The target is a small protein domain from Sphingomonadales bacteria, annotated as an acetolactate synthase 3 regulatory subunit domain.

Target sequence: MSHRLEIDFAMNEGAVLRMIGLVERRGFEVRGIRMTEAGDGRGALALDLRPRDAGRNLGIVAGHLQRLYDVEAVCCFSPEPTQGTVQ

The site spans a helix and the strands beside it. The target helix offers nonpolar V16, L17 and I20, a small G21, and charged E24 and R25. The stretch from E29 to E37 presents backbone groups for hydrogen bonding and the hydrophobic side chains of V30, I33 and M35, while nearby loops contribute M11, E13, G14 and R52.

The starting binder is a helical miniprotein of 92 residues: DNNPYALFEEDEDEEVTEEEVKWLFRIAKLMIAGAREQEPKIAIKTLELILKLMEELAKKMRKKFKKGFYAHIYEILKRNIEKLIEKLKKAL

Structure prediction before any mutation:
């Protein structure tokens, strides 16, 4: 299982590089990139990621991505399940 | 000499570093690989975006890497992307 982000975004100039740069500055190496155009100046970016160090939290990176003007929605997928469930 | 600040040039330290060039080439290779897994119409759009990203950096590279190794690799990569776009358009 690998770390993944799926990002819906407005295709403004430089948006793709801003998103990828943010992710890598926050400790995740980008290992795969797919993009689709959704029409009306919108795009969907799928990133396959690898954490550079142990303990990196993809959810924190997703939160930072959400703050970009370009970004409309972020979904993150991580192989490490949450241990906060209490019965 | 009507501009009193003309003698205070702000040297832009936004020159492209060797690591930024390597970073862009790695990202471009990943986007190309991803485009190969997509249908031709989507692949063409992805490859055209890669060319736009490369052009944004080319302005910075020209200040530092006129005839250097990275300028040469940049032209090879650009040419290969253009050829791939041409092939994909013929497949439509």
């Amino acid at each position: 299982m690998s770390h993944r982000l799926e990002i819906d975004f407005a295709m403004n100039e430089g948006a793709v590089l801003r998103m990828i740069g943010l992710v890598e500055r926050r400790g995740f190496e980008v290992r795969g990139i797919r993009m689709t155009e959704a029409g009306d100046g919108r795009g969907a970016l799928a990133l396959d990621l690898r954490p550079r160090d142990a303990g990196r939290n993809l959810g924190i990176v997703a939160g930072h991505l959400q703050r970009l003007y370009d970004v409309e929605a972020v979904c993150c997928f991580s192989p490490e399940p949450t241990q906060g469930t209490v019965q | 000499d009507n501009n009193p600040y003309a003698l205070f040039e702000e040297d832009e330290d936004e020159e492209v570093t060797e690591e930024e060039v390597k970073w862009l080439f790695r990202i471009a290779k990943l986007m190309i690989a991803g485009a190969r897994e997509q249908e031709p119409k989507i692949a063409i759009k992805t490859l055209e975006l890669i060319l736009k990203l490369m052009e944004e950096l080319a302005k910075k590279m020209r200040k530092k890497f006129k005839k250097g190794f990275y300028a040469h690799i940049y032209e090879i990569l650009k040419r290969n992307i253009e050829k791939l776009i041409e092939k994909l358009k013929k497949a439509l």

It meets the target mainly through its second and third helices. Each mutant is made from the best design so far, called the current lead, and is compared with it. All structures and effects described here are computed, and none comes from a binding measurement.

## Mutant 1: position 46

The mutation is T to A at position 46, and predicted binding is sharply reduced. In the starting design, T46 on the binder's third helix only grazes target M35. With alanine there, the model cannot place the binder with confidence.

Alanine lacks threonine's hydroxyl and one methyl group, so the position may need polarity, bulk or both. The light original contact does not account for so large an effect. The starting design remains the current lead.

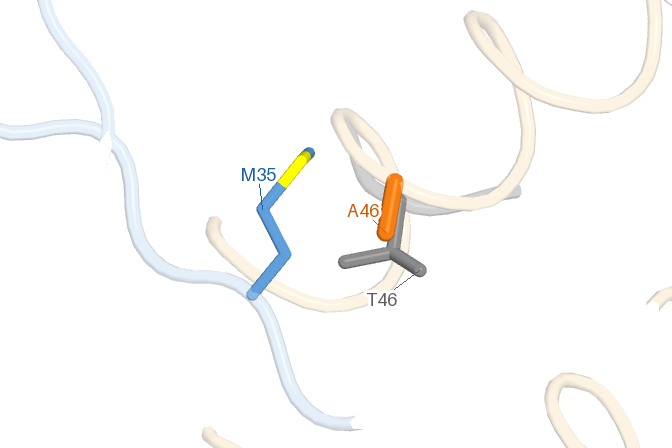
T to A at binder position 46, overlaid on the lead's pose near target M35, with the old side chain gray, the new one orange and target residues blue. Each close-up shows one of several predicted models, with close polar atoms joined by dashes; the description keeps to bonds found in a majority of the models.

## Mutant 2: position 49

Changing L to M at position 49 leaves predicted binding essentially unchanged. Binder L49, on the third helix, rests against target M35. Methionine keeps that contact and also reaches target M11.

Both side chains are hydrophobic and similar in volume, which probably makes either a reasonable partner for these methionines. The added contact brings no clear benefit, and leucine stays.

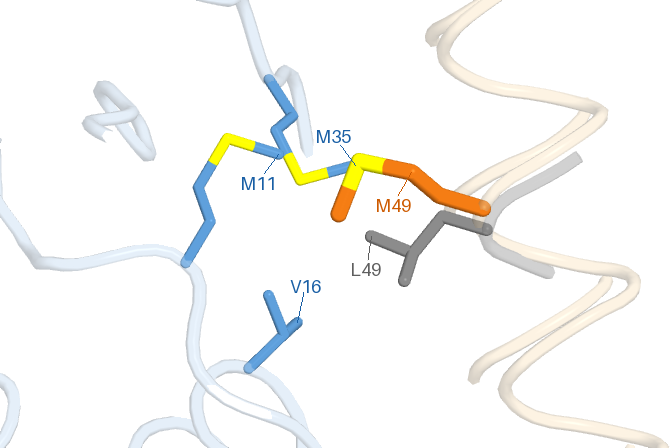
L to M at binder position 49, with target M11, V16 and M35.

## Mutant 3: position 9

With E to D at position 9, the mutant is predicted to bind about as well as the current lead. This binder loop residue has no lasting contact with the target in either form, and the mutation shortens it while preserving its charge.

Elsewhere, binder F8 picks up target L17 while binder I27 loses target I33, with no evident net effect. The mutation is not kept.

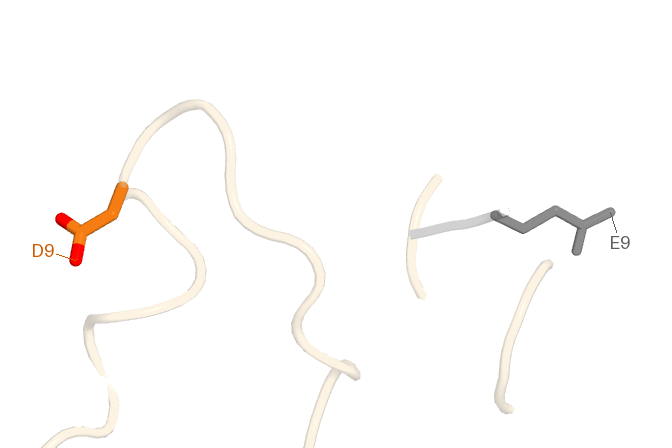
E to D at binder position 9, with the old binder overlaid on the new pose and no target residue near enough to draw.

## Mutant 4: position 36

Replacing R with L at position 36 improves predicted binding. The residue lies on the binder's second helix, and neither arginine nor leucine makes steady contact with the target. The new contact appears on the third helix, where binder L53 now leans on target M35.

The benefit is therefore likely to be indirect. Leucine may help the binder's helices settle against one another, though the contacts do not establish this. The mutant becomes the current lead, and L36 is carried forward.

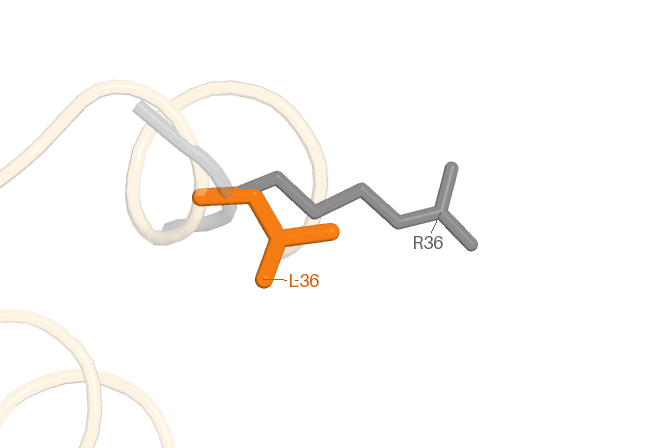
R to L at binder position 36, with no target residue close enough to show.

## Mutant 5: positions 49 and 75

This mutant combines L to E at position 49 with E to L at position 75, and it is predicted to bind much worse. In the current lead, binder L49 touches target M11 and M35. Glutamate still reaches both, but it also presses against target E37, bringing like charges together. Position 75, on the binder's fourth helix, has no steady target contact before or after.

Binder L53 loses target M35, while binder M31 gains target V16. An acid set between methionines and another acid is a plausible cause, but this pair alone cannot assign the loss. Both mutations are discarded.

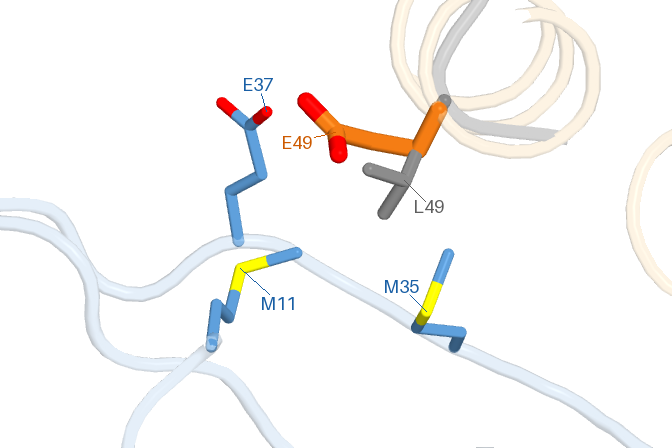
L to E at binder position 49, with target M11, M35 and E37.

## Mutant 6: positions 7 and 49

Pairing L to V at position 7 with L to I at position 49 reduces predicted binding. Position 7, on the binder's first helix, makes no sustained target contact as either residue. Isoleucine at 49 touches target M11 and M35 just as leucine does, but binder L53 slips off target M35.

Both new residues branch close to the backbone, which restricts their shapes and generally suits a helix less well than leucine. Either could be responsible, and neither is retained.

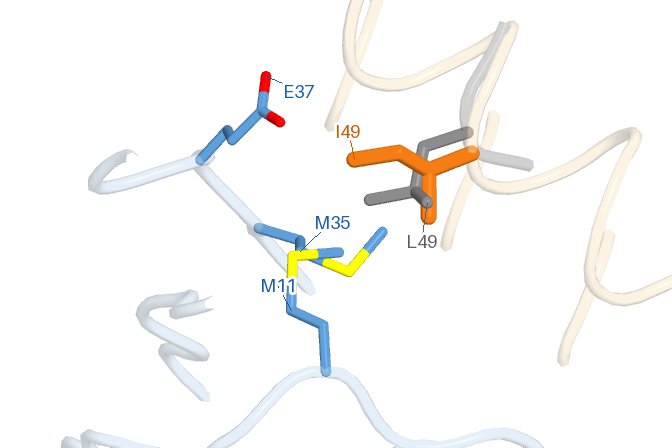
L to I at binder position 49, with target M11, M35 and E37.

## Mutant 7: position 71

After A to E at position 71, predicted binding stays about the same. This position on the binder's fourth helix does not engage the target with either side chain, which may be why an added charge is tolerated.

Binder T46 stops packing against target M35, and binder E56 against target E13, without a noticeable cost. The current lead stands.

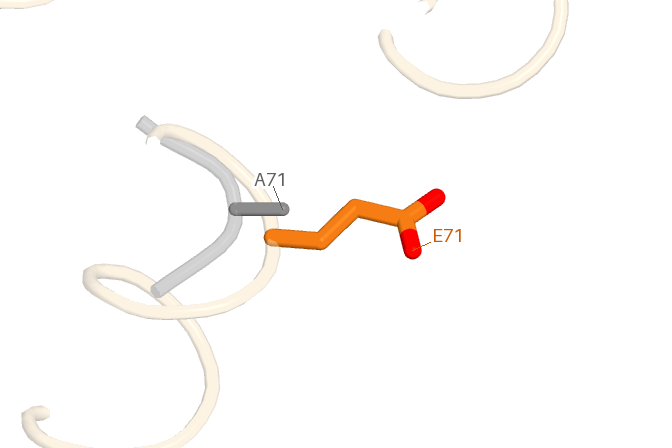
A to E at binder position 71, with no target residue within drawing range.

## Mutant 8: positions 34 and 56

The mutations are G to I at position 34 and E to R at position 56, and together they greatly reduce predicted binding. In the lead, G34 on the binder's second helix brushes target I33 and R34. E56, on the third helix, lies against the like-charged target E13. The mutant yields no reliable bound structure.

Arginine might be expected to complement E13, whereas isoleucine adds considerable bulk where glycine passes close to the target strand. Crowding at 34 is a reasonable suspicion, but neither mutation is tested alone. Both are dropped.

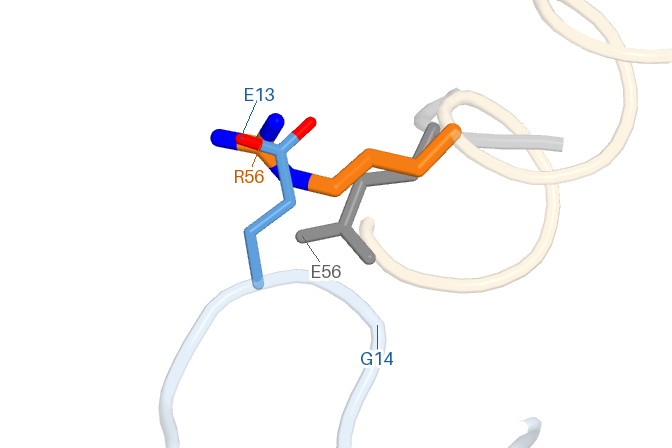
E to R at binder position 56, overlaid on the lead's pose beside target E13 and G14.

## Mutant 9: positions 23 and 27

With W to F at position 23 and I to V at position 27, the binder is predicted to bind worse. Both sit on its second helix. W23 covers target I20, G21 and E24 and donates a hydrogen bond to E24. Phenylalanine covers the same residues but has no ring NH to make that bond.

Binder I27 bridges target I20 and I33, whereas the shorter valine touches L17 and I20 and loses I33. The missing hydrogen bond, the smaller side chains or both may explain the decline. The lead keeps W23 and I27.

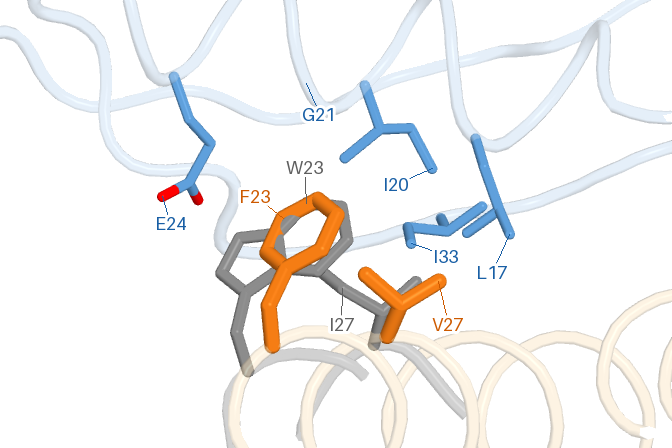
W to F at binder position 23 and I to V at position 27, with target L17, I20, G21, E24 and I33.

## Mutant 10: position 30

Predicted binding falls steeply with L to F at position 30. Leucine, on the binder's second helix, nestles against target V30, R31 and I33. With phenylalanine, no trustworthy placement of the binder emerges.

Since both residues are hydrophobic, shape is the likely problem: a broad, rigid ring may not fit where leucine meets the strand. Leucine is retained.

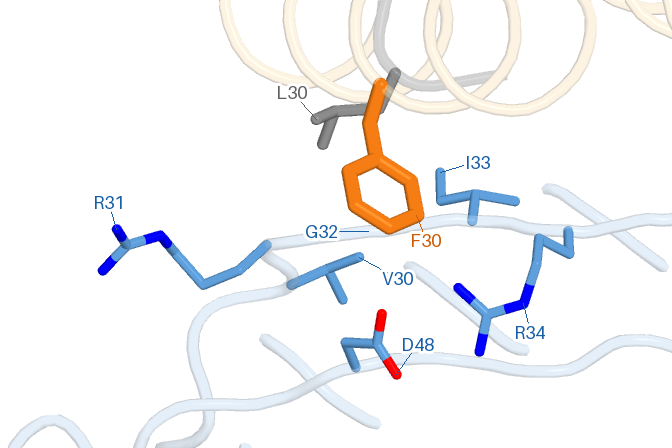
L to F at binder position 30, overlaid on the lead's pose with target V30, R31, G32, I33, R34 and D48.

## Mutant 11: positions 37 and 53

Combining E to K at position 37 with L to A at position 53 gives a mutant predicted to bind far worse. Binder E37, on the second helix, lightly touches target R34, and lysine loses that contact. Binder L53 lies against target V16 and M35, whereas alanine only skims L17.

Shrinking position 53 probably leaves a hydrophobic patch poorly covered, and the charge reversal near R34 may also be unfavorable. Their shares cannot be separated, and the lead is unaltered.

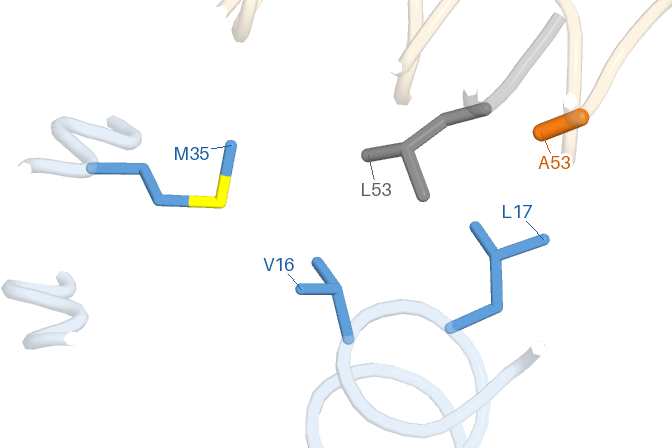
L to A at binder position 53, with target V16, L17 and M35.

## Mutant 12: positions 38 and 46

Here Q to A at position 38 accompanies T to M at position 46, and predicted binding is reduced. Binder Q38, in a loop, has faint contacts with target M35 and T36 that alanine lacks. In the current lead, binder T46 both touches M35 and hydrogen-bonds to its backbone. Methionine preserves only the packing.

The binder also shifts. Its Y5 gains target E24 and a hydrogen bond to R52, and its F8 gains G21. Meanwhile its W23, L49 and L53 lose target G21, M11 and V16, respectively. Together with the alanine result at 46, this suggests that threonine's hydroxyl helps position the binder, although the mutation at 38 may contribute. Neither is kept.

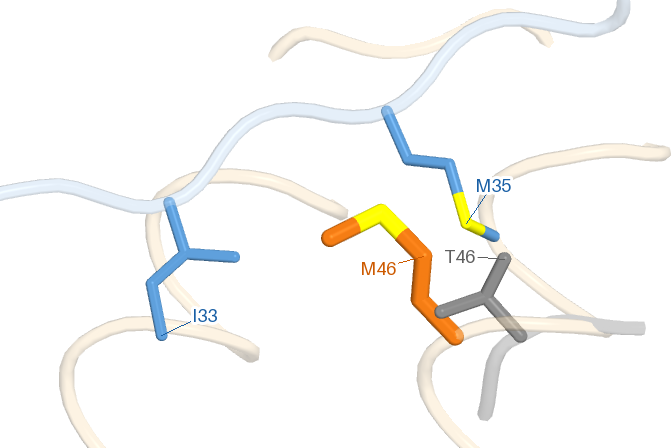
T to M at binder position 46, with the old binder overlaid on the new pose beside target I33 and M35.

## Mutant 13: position 49

On its own, L to E at position 49 is predicted to weaken binding. Glutamate keeps leucine's contacts with target M11 and M35 but puts a negative charge near target E37. Binder L53 again loses M35. New contacts from binder Y5 to target E24, and a salt bridge from binder E9 to target R25, do not make up the difference.

Glutamate is thus unfavorable here by itself, probably because the surroundings are greasy and acidic. The drop is smaller than in mutant 5, suggesting that the mutation at 75 adds to the loss there. L49 stays.

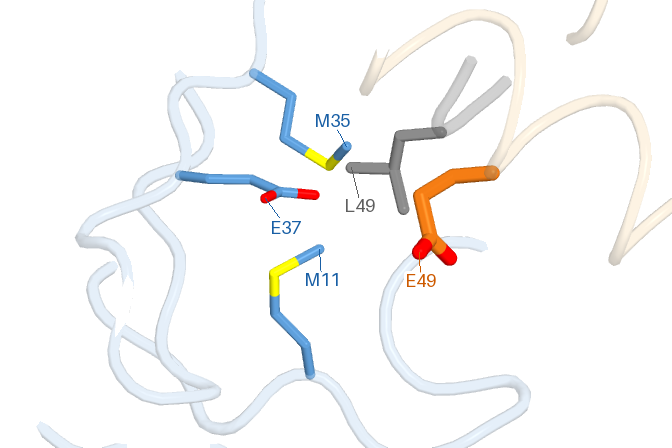
The single mutation L to E at binder position 49, with target M11, M35 and E37.

## Mutant 14: position 37

Substituting Q for E at position 37 has no clear effect on predicted binding. Either binder side chain just grazes target R34. Binder T46 loses its packing against target M35, again without apparent cost.

Although binder E37 forms a salt bridge with R34 in the starting design, its charge seems dispensable in the current lead. This says little about whether lysine would be tolerated. Glutamate remains.

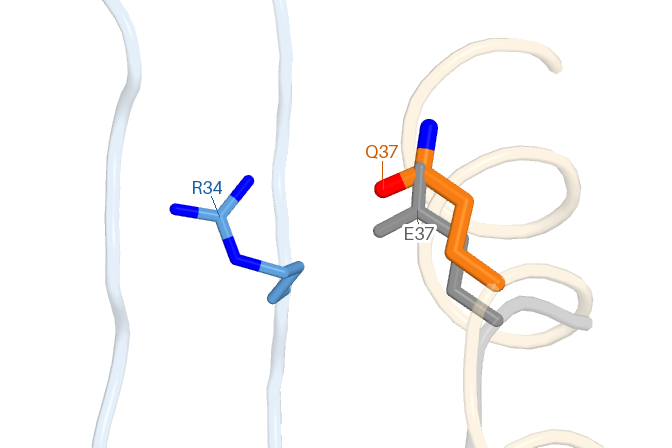
E to Q at binder position 37, with target R34.

## Mutant 15: positions 53 and 56

With L to I at position 53 and E to Q at position 56, the mutant is predicted to bind better. On the binder's third helix, isoleucine keeps leucine's contacts with target V16 and M35 and adds L17. Glutamine still lies against target E13, but no longer carries a like charge.

Fuller hydrophobic coverage and relief of repulsion are both plausible contributors, and neither can take the credit alone. This becomes the current lead, carrying I53 and Q56 alongside L36.

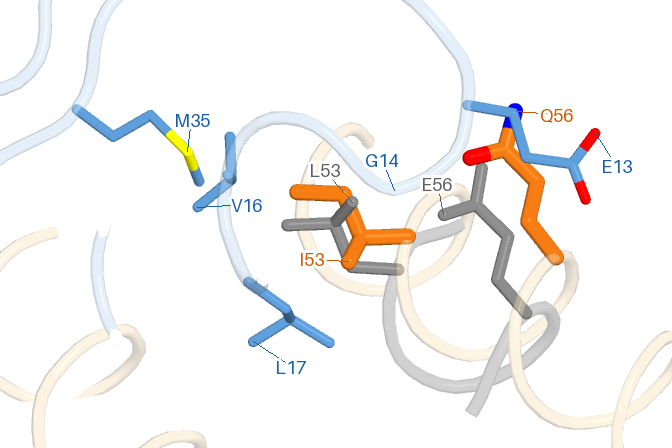
L to I at binder position 53 and E to Q at position 56, with target E13, G14, V16, L17 and M35.

## Mutant 16: positions 3 and 49

The mutations N to D at position 3 and L to M at position 49 leave predicted binding about level with the lead. Position 3, in the binder's opening loop, only brushes target R25 in either form. Methionine at 49 retains target M11 and M35 and extends to T36 and E37, while binder Y5 loses its packing on R25.

As in mutant 2, methionine's longer reach brings no evident advantage. Neither mutation is adopted.

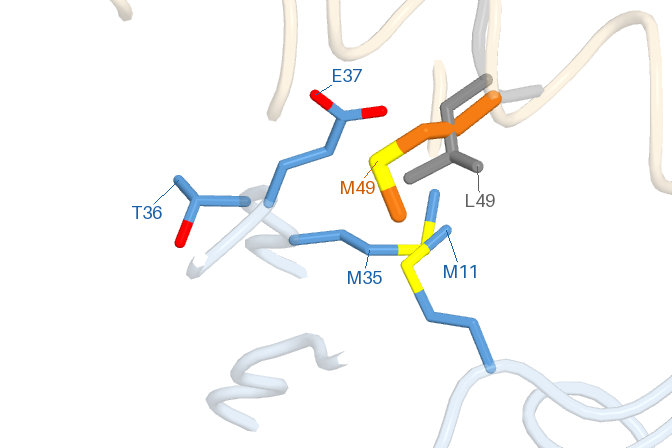
L to M at binder position 49, with target M11, M35, T36 and E37.

## The resulting design

The best design overall is mutant 15, which carries R to L at position 36, L to I at position 53 and E to Q at position 56. It is predicted to bind much better than the starting design, and its interface is modelled with confidence.

Final sequence: DNNPYALFEEDEDEEVTEEEVKWLFRIAKLMIAGALEQEPKIAIKTLELILKIMEQLAKKMRKKFKKGFYAHIYEILKRNIEKLIEKLKKAL

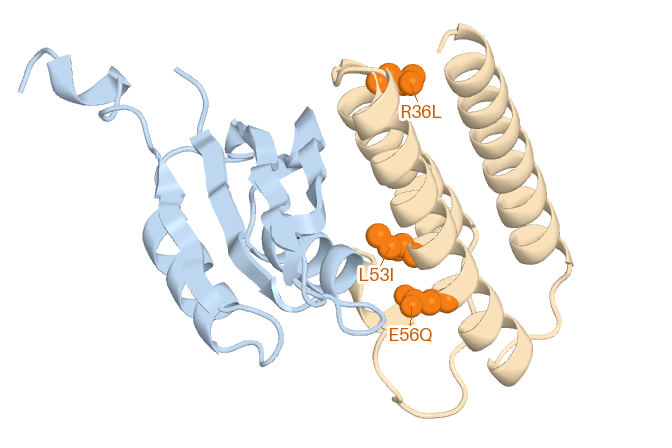
The whole final complex, with the target pale blue, the binder pale orange and the side chains that differ from the start as orange spheres.

## What this target wants

On the binder's second helix, the predictions favor closely fitted hydrophobic residues with a few polar anchors. W23 covers target I20 and G21 and hydrogen-bonds to E24, while I27 and L30 span I20, I33 and the neighboring strand. Binder R26 forms a salt bridge with target E24 and bonds to the V30 backbone, and binder M31 touches I33. On the first helix, binder Y5 and F8 meet target R25 and L17, among them covering more of the target helix. These last four binder positions are never varied, so their roles rest on modelled contacts alone.

On the third helix, the predictions favor threonine at 46 to bond with the target M35 backbone, and leucine or methionine at 49 against target M11 and M35. They also favor isoleucine at 53, over target V16, L17 and M35, paired with neutral glutamine at 56 beside target E13. Leucine at 36 helps without steadily touching the target.

The clearest things to avoid are alanine at 46, phenylalanine at 30 and glutamate at 49, each of which reduces predicted binding by itself. Shrinking 23, 27 or 53, enlarging G34, and placing methionine at 46 or isoleucine at 49 also look risky, though that evidence comes only from double mutants.